Scientist: What is the target?

Colleague: It is a PIN domain-containing protein from Actinomycetes, possibly just one domain of the full protein. The site combines a helix, the loop after it, nearby strands and the start of the chain.

Scientist: Here is the target sequence: MTTRVPVYDTGMLIALADRKPKAVRLHAGLKDTPHRAVVLGPVLAQVWRPSPATVHAMAAVLKDCTVPQARSSALAMRPTTAGQTVCIMCATGPDLAEWQRIGSALAVAELPPKKRPDAVDALVALTAARHGSAVVFTSDPDDLTAYLKALDAQDVHVVQI

And here is the starting design, a 63-residue minibinder: QNEDELEDELEALRILYRFWKEYIENSGLSPSEAKKLTDKIDSKFKKLEKEVRREDRAKRRNR

This is the structural model for those sequences.
């Protein structure tokens, strides 16, 4: 059994910035263990604002997460000493085939009525699916579940915050 | 409704705890390393569950 990868969507980061008790406790469950939640660049861009309160809250959270890194061919190709697998999507971003897979998922996902497809949510779902064994923390579990089904994800849990 | 919220949060913590226990069991850690990590995780999640239950009791008193 491989390690389950925690993945945060925008709603989770917003809840952490707002110090919502459930989000804070779930994040604390990951802190100081070998698992770091993955925060993708587009997700971070949706949340990050220049206010001092947001900057302070997000900086504290991001110290405990796997965050976007400057590309380095040496780092991208090295396994970690602790046996962690480097997430190629986190290091290099999606390639053309992966973006096409996201586009296909946006077309077929069974979203709630009046919901519009969201490429960032689909990217979160793809990231989780690519790890094979993952858990997504979200304020919007129906949306994420729809994308995961469209991507045929097998072993991804969705936790509502 | 509040009891559903309590049980939802406790279940979320238990899912996360279970995933960590599975990791420890399958990770190839030495018995000493596995015990240290298990003790740490057990203590952490016990405290988190206590916090959830304490918060729930406080909410019930205010109703």
């Amino acid at each position: 059994m491989t390690t389950r990868v925690p993945v945060y969507d925008t709603g989770m980061l917003i809840a952490l910035a707002d110090r919502k008790p459930k989000a804070v406790r779930l994040h604390a469950g990951l802190k100081d263990t070998p698992h770091r939640a993955v925060v993708l660049g587009p997700v971070l861009a949706q949340v990050w604002r220049p206010s001092p309160a947001t900057v302070h809250a997000m900086a504290a959270v991001l110290k405990d997460c796997t965050v976007p890194q400057a590309r380095s061919s040496a780092l991208a190709m090295r396994p970690t000493t602790a046996g962690q697998t480097v997430c190629i999507m986190c290091a290099t971003g999606p390639d053309l085939a992966e973006w096409q897979r996201i586009g296909s998922a946006l077309a077929v996902a069974e979203l709630p009525p009046k919901k519009r497809p969201d490429a960032v949510d689909a990217l979160v779902a793809l990231t989780a699916a690519r790890h094979g064994s993952a858990v997504v923390f979200t304020s919007d579990p129906d949306d994420l579940t729809a994308y995961l089904k469209a991507l045929d994800a097998q072993d991804v849990h969705v936790v509502q915050i | 409704q509040n009891e559903d919220e309590l049980e939802d949060e406790l279940e979320a913590l238990r899912i996360l705890y279970r995933f960590w226990k599975e990791y420890i069991e399958n990770s190839g850690l030495s018995p000493s390393e596995a015990k240290k990590l298990t003790d740490k995780i057990d203590s952490k999640f016990k405290k988190l569950e206590k916090e959830v239950r304490r918060e729930d009791r406080a909410k019930r008193r205010n109703r």

How should I read the outcomes?

Colleague: All structures here are computed, so every effect on binding is a prediction, not a measurement. Each step mutates the incumbent, the best design so far, and is compared with it. The binder meets the target with two helices.

Scientist: What happens with arginine in place of Leu16, on the binder's first helix?

Colleague: It is predicted to destabilize the complex severely. Leu16 rests against the target's Gly29 and Leu30, while the arginine variant has no reliable docked position. A charge is probably hard to accommodate on that nonpolar patch.

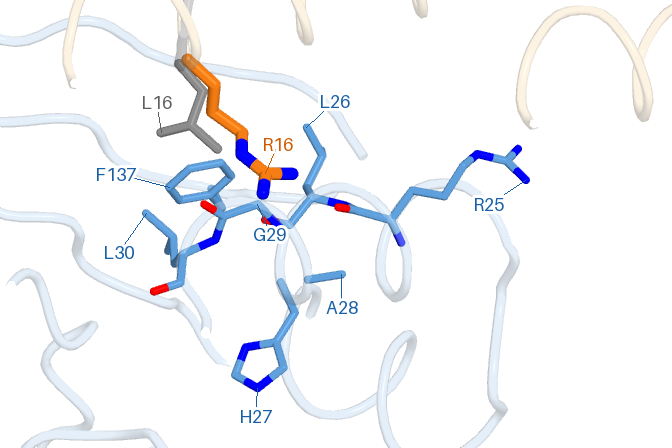
Arginine in place of Leu16 near the target's Leu26, Gly29, Leu30 and Phe137, with the old side chain gray, the new one orange and target residues blue. In every panel, a dashed line is a polar contact in that particular model; the text goes by what most predictions agree on, which may be fewer bonds.

Scientist: And arginine in place of Leu48, on the second helix?

Colleague: Predicted binding is greatly reduced. Leucine lies against the target's Arg25, and the variant cannot be placed with confidence. The mutation may trade a nonpolar contact for repulsion between positive charges.

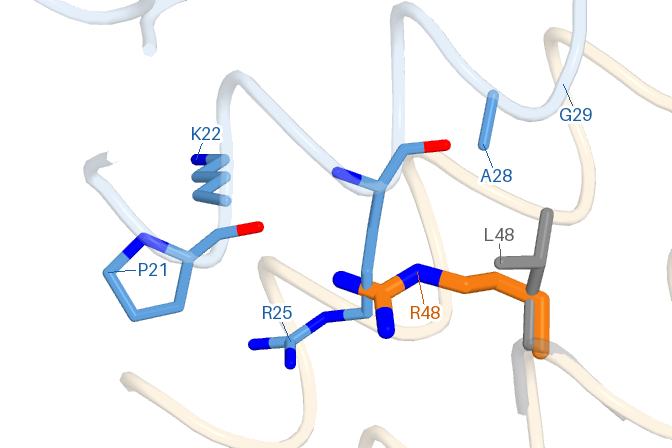
Arginine in place of Leu48, with the target's Lys22, Arg25 and Ala28.

Scientist: What does serine in place of Trp20 do on the first helix?

Colleague: It is predicted to weaken binding. Tryptophan covers the target's Leu30, Thr33, Pro34 and His35, whereas serine only grazes Thr33. The broad ring seems to fill a space where the target's helix runs into its loop.

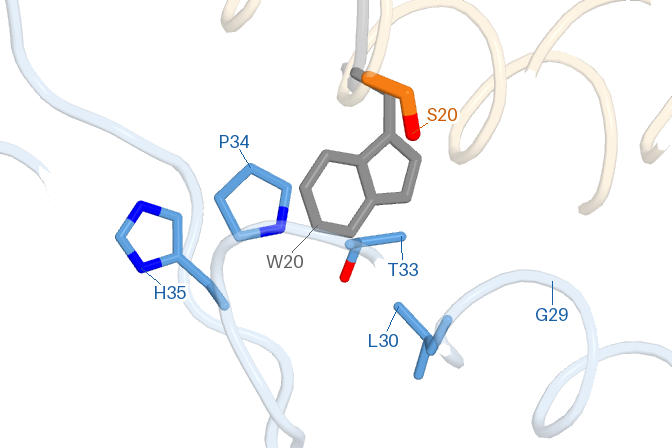
Serine in place of Trp20, with the target's Leu30, Thr33, Pro34 and His35.

Scientist: How about isoleucine in place of Glu51, on the second helix?

Colleague: That is predicted to impair binding sharply. Glu51 only brushes the target's Arg25, yet without it no dependable binding arrangement emerges. So light a contact doesn't explain the loss, although a negative charge near Arg25 could help at a distance.

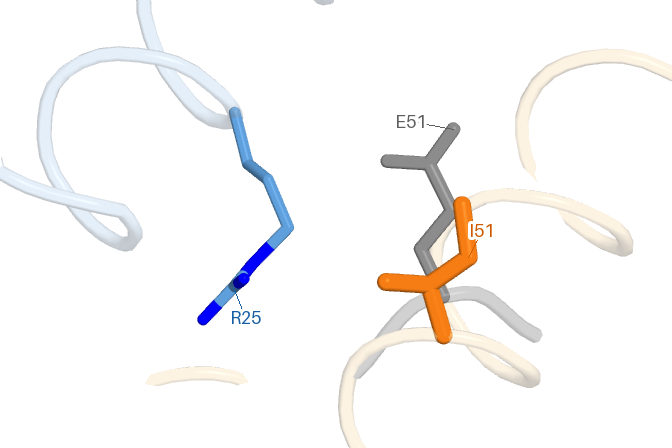
Isoleucine in place of Glu51, with the target's Arg25.

Scientist: On the first helix, what comes of arginine in place of Glu22?

Colleague: The mutation is predicted to destabilize the complex greatly. The glutamate is just within reach of the target's Arg4, and the variant's docking is uncertain. Reversing the charge plausibly turns attraction into repulsion.

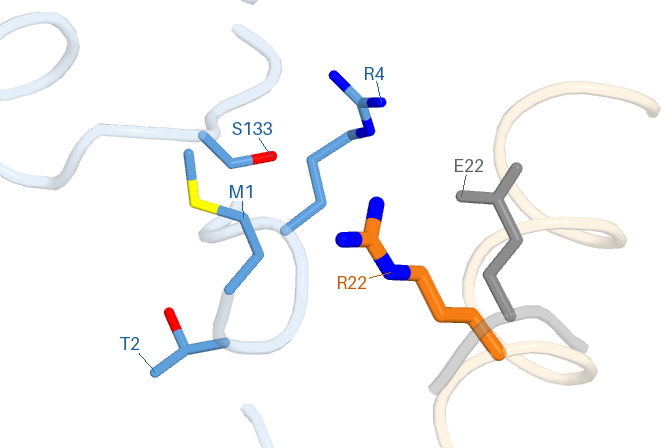
Arginine in place of Glu22, with the target's Met1, Thr2 and Arg4.

Scientist: What about alanine in place of Leu37, on the second helix?

Colleague: Predicted binding is reduced. Leucine makes glancing contact with the target's Pro34, and alanine makes no lasting contact with the target. That small difference may not be the whole cause, since leucine could also help hold the binder's helices together.

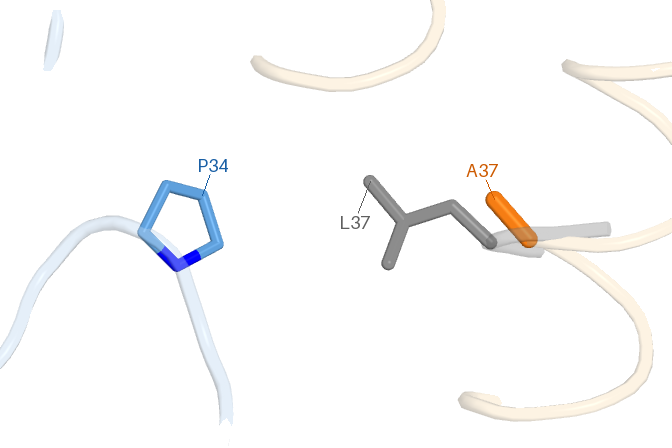
Alanine in place of Leu37, with the target's Pro34.

Scientist: Further along that helix, how does histidine in place of Ile41 fare?

Colleague: It is predicted to impair binding. Isoleucine skims the target's Thr33, while histidine sits against Asp32. The new contact doesn't account for the decline. Perhaps a polar ring supports the binder's own core less well.

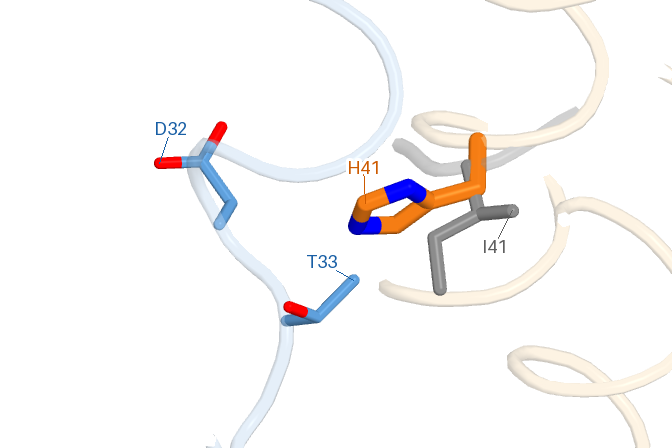
Histidine in place of Ile41, with the target's Asp32 and Thr33.

Scientist: What follows from tryptophan in place of Asn26, on the first helix?

Colleague: Predicted binding is much reduced. Asparagine touches the target's Met1; tryptophan meets Thr2 instead, and the binder shifts. The binder's Phe19 loses the target's His157 and gains Thr33. The binder's Lys44 forms a salt bridge with the target's Asp32, but loses its hydrogen bond to the Ala28 backbone and its contact with Gly29. A bulky ring here may push the binder out of register.

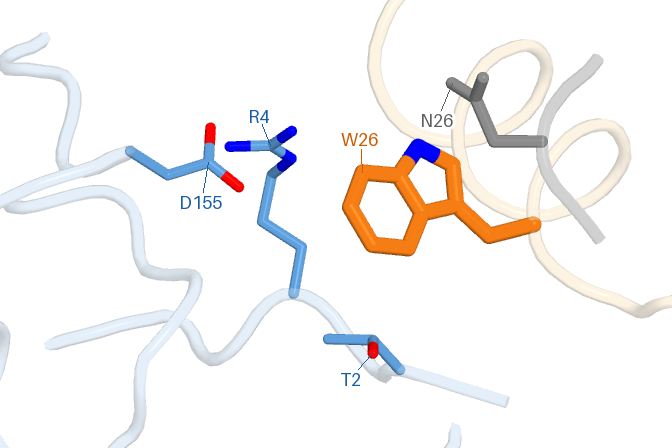
Tryptophan in place of Asn26, with the target's Thr2, Arg4 and Asp155.

Scientist: And tyrosine in place of Glu55, on the second helix?

Colleague: This step is predicted to weaken binding considerably. Glu55 forms a salt bridge with the target's Arg25, which neutral tyrosine cannot replace, and the variant finds no convincing position on the target. The charge pairing looks important.

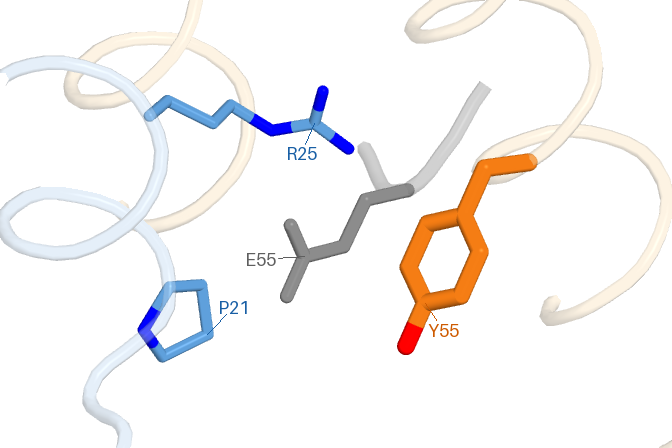
Tyrosine in place of Glu55, with the target's Pro21 and Arg25.

Scientist: A turn earlier, what does tryptophan in place of Val52 give?

Colleague: It is predicted to destabilize the complex. Like valine, tryptophan leans on the target's Arg25, and it adds a hydrogen bond involving the backbone. But the binder moves: its Lys44 loses the bond to the target's Ala28, and its Lys44 and Phe45 both leave the target's Gly29. The added bulk apparently costs more along the helix than it gains locally.

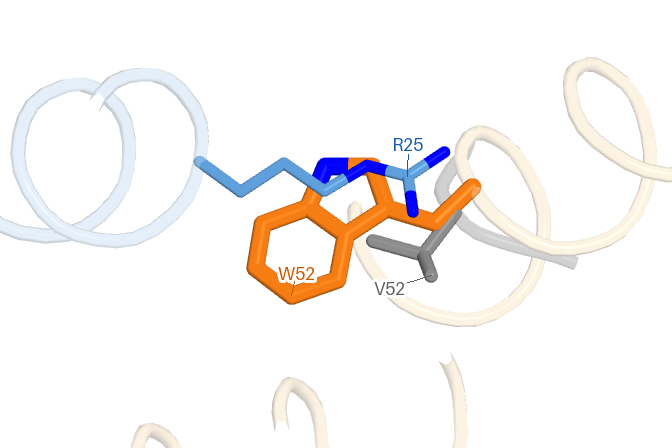
Tryptophan in place of Val52, with the target's Arg25.

Scientist: On the same helix, what about isoleucine in place of Lys44?

Colleague: Predicted binding is reduced. Lysine hydrogen-bonds to the backbone of the target's Ala28 and Lys31 and lies against Gly29. Isoleucine only brushes Gly29 and Asp32, though the binder's Tyr23 gains contact with the target's His35. Backbone carbonyls at the end of a helix suit a positive donor, which likely favors lysine.

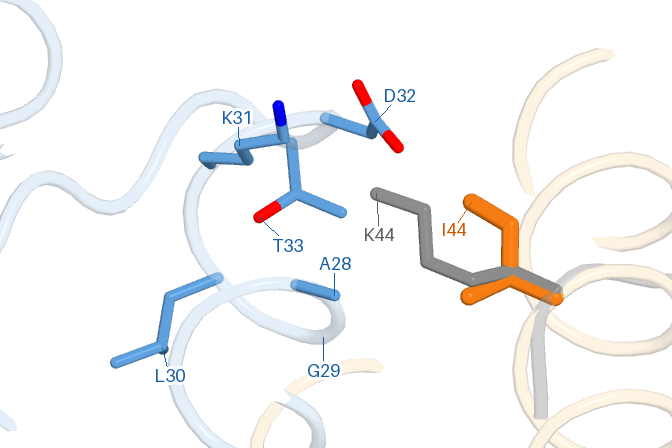
Isoleucine in place of Lys44, with the target's Ala28, Gly29, Lys31 and Asp32.

Scientist: How does glutamine in place of Glu55 compare with the incumbent?

Colleague: It is predicted to weaken binding, though less than tyrosine does. The salt bridge with the target's Arg25 becomes a hydrogen bond. The binder's Tyr23 gains the target's His35, while the binder's Phe19 and Lys44 lose the target's His157 and Gly29, respectively. Glutamine keeps glutamate's shape, which suggests that the charge itself matters.

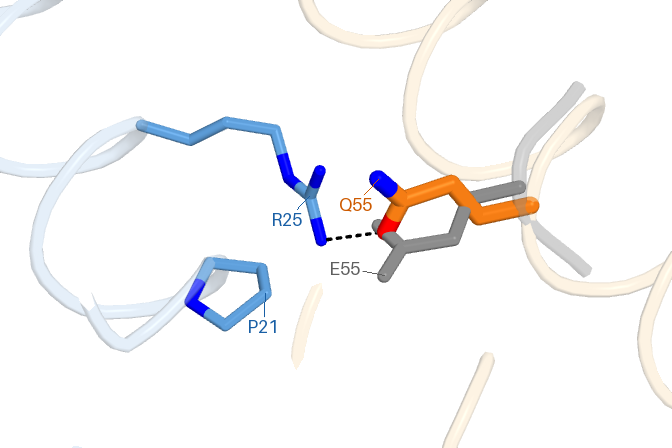
Glutamine in place of Glu55, with the target's Pro21 and Arg25.

Scientist: Back on the first helix, what happens with glutamine in place of Leu13?

Colleague: The mutation is predicted to impair binding severely. Leu13 nestles against the target's Leu26, and the glutamine variant has no trustworthy bound structure. An amide is probably a poor partner for that hydrocarbon surface.

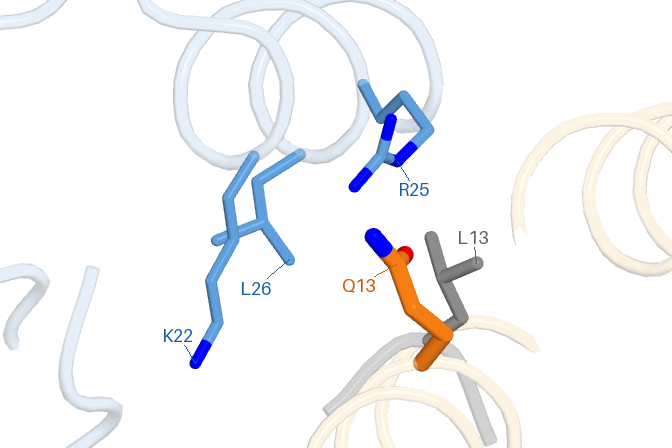
Glutamine in place of Leu13, with the target's Lys22, Arg25 and Leu26.

Scientist: And tyrosine in place of Asn26?

Colleague: Predicted binding is reduced, though less than with tryptophan. Contact with the target's Met1 gives way to a faint touch on Thr2, and the binder shifts again. Its Asp8 and Glu11 replace its Glu9 against the target's Lys22, and its Ala12 reaches the target's Arg25. Its Phe19 loses the target's His157, and its Lys44 loses the bond to the target's Ala28. Both aromatic rings seem to displace the binder.

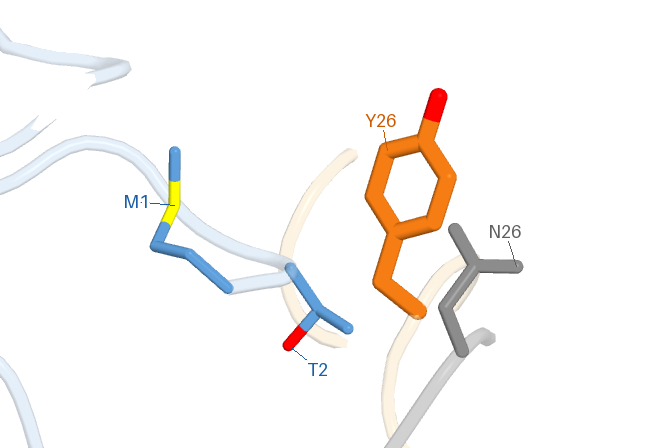
Tyrosine in place of Asn26, with the target's Met1 and Thr2.

Scientist: What does arginine in place of Phe19 do on that helix?

Colleague: It is predicted to destabilize the complex drastically. Phenylalanine sits against the target's Arg4, Val135 and His157, while the variant's placement is unresolved. Arginine would bring a positive charge beside both Arg4 and the nonpolar Val135, probably a poor match for either.

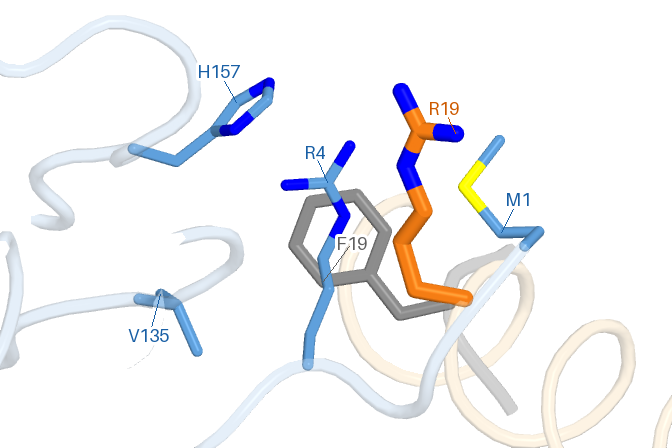
Arginine in place of Phe19, with the target's Arg4, Val135 and His157.

Scientist: And methionine in place of Phe19?

Colleague: That is predicted to strengthen binding. Methionine keeps contact with the target's Arg4 and Val135, gives up His157, and reaches Pro6 and Leu30. A flexible nonpolar chain may fit between the target's helix and strands better than a rigid ring. This variant replaces the starting design as the incumbent.

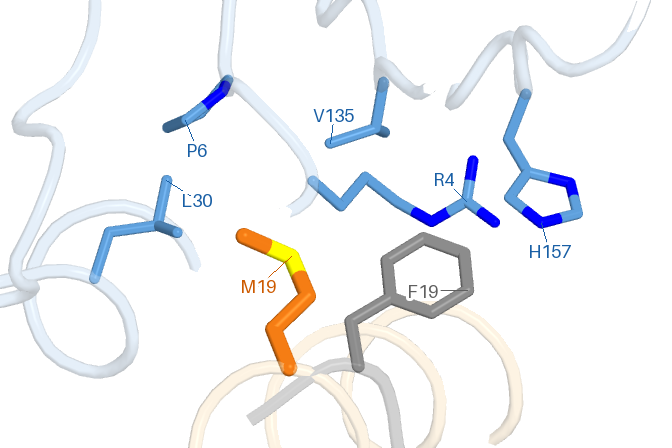
Methionine in place of Phe19, with the target's Arg4, Pro6, Leu30, Val135 and His157.

Scientist: With Met19 carried forward, what about proline in place of Tyr23, a turn further on?

Colleague: Predicted binding is greatly reduced. Tyrosine rests on the target's Pro34, and the variant cannot be docked with any certainty. Proline removes the aromatic ring and also tends to break helices, so either effect could be responsible.

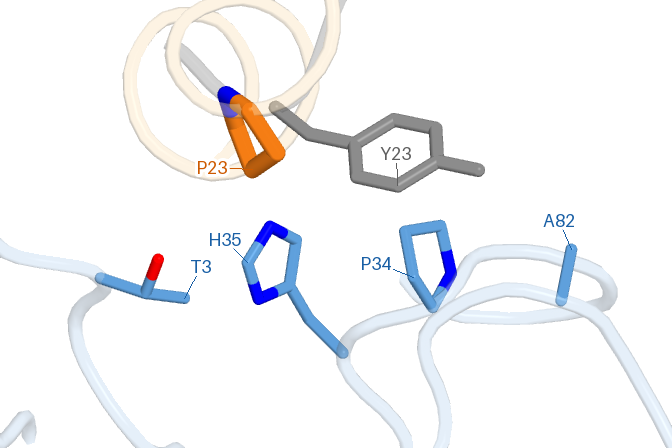
Proline in place of Tyr23, with the target's Pro34 and His35.

Scientist: How does isoleucine in place of Leu16 fare?

Colleague: It is predicted to improve binding. In the Met19 design, leucine touches the target's Leu26, Gly29, Leu30 and Phe137, and isoleucine touches the same residues, so the contacts alone don't explain the gain. Unlike arginine, it keeps the position nonpolar, and its branching may fit more snugly. The incumbent now carries Ile16 and Met19.

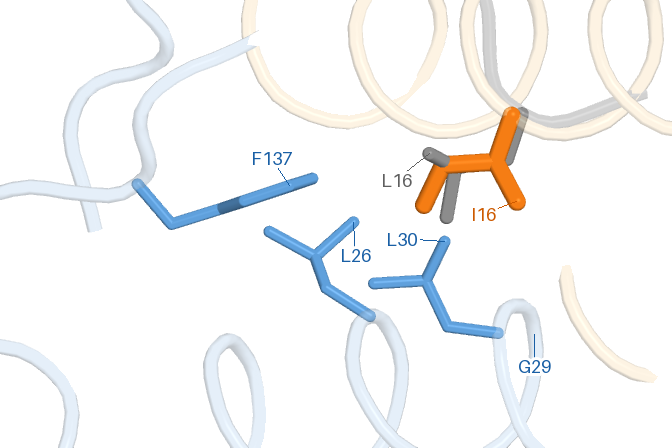
Isoleucine in place of Leu16, with the target's Leu26, Gly29, Leu30 and Phe137.

Scientist: What about alanine in place of Val52?

Colleague: Predicted binding is essentially unchanged. Alanine touches the target's Arg25 just as valine does. Together with the tryptophan result, that suggests a small side chain is enough here. The incumbent keeps valine.

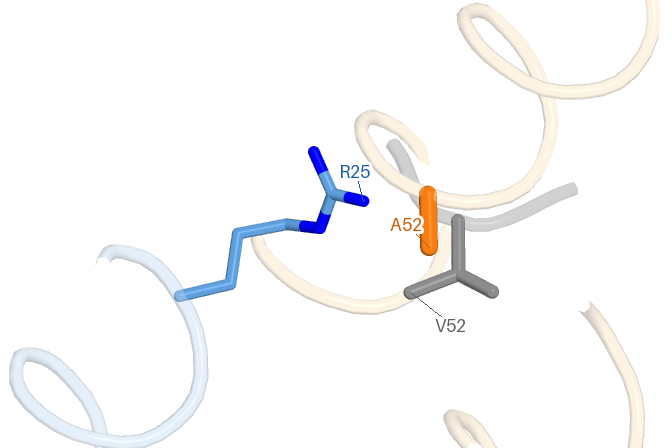
Alanine in place of Val52, with the target's Arg25.

Scientist: Which design is best overall?

Colleague: The one with isoleucine in place of Leu16 and methionine in place of Phe19. Its predicted binding is greatly improved over the start, and its interface is modelled with confidence.

Its sequence is: QNEDELEDELEALRIIYRMWKEYIENSGLSPSEAKKLTDKIDSKFKKLEKEVRREDRAKRRNR

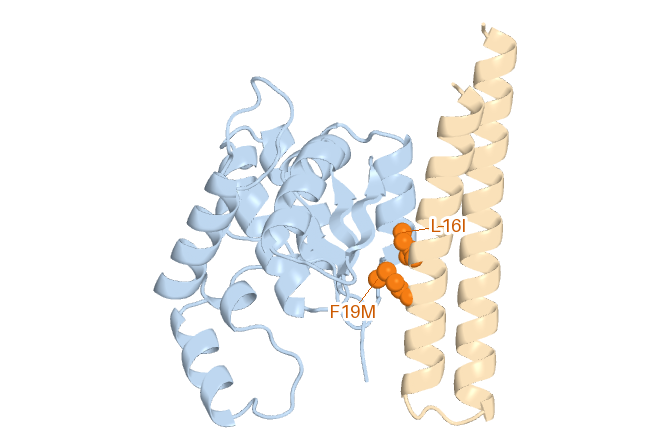
The whole final complex, with the target pale blue, the binder pale orange and the side chains that differ from the start as orange spheres.

Scientist: So what does this target want from a binder?

Colleague: The predictions favor a nonpolar face on the binder's first helix. Leu13 meets the target's Leu26, while Ile16 and Met19 cover the patch around the target's Leu30, Val135 and Phe137. The binder's Trp20 and Tyr23 lay large rings along the target's loop, with Trp20 also hydrogen-bonding to the target's Gly29 backbone in the final design.

Around that core, they favor complementary charge. The target's Arg25 pairs with the binder's Glu9 and Glu55, with the binder's Leu48 and a small residue at 52 alongside. The binder's Lys44 donates hydrogen bonds to the backbone at the end of the target's helix. Even the binder's lightly touching Glu22, Leu37, Ile41 and Glu51 are preferred to the replacements tried.

The predictions argue against positive charges near the target's Arg4 and Arg25, polar groups on the nonpolar patch, and proline within the binder's first helix. They also disfavor bulky rings at binder positions 26 and 52, which shift the modelled binder and cost it contacts elsewhere.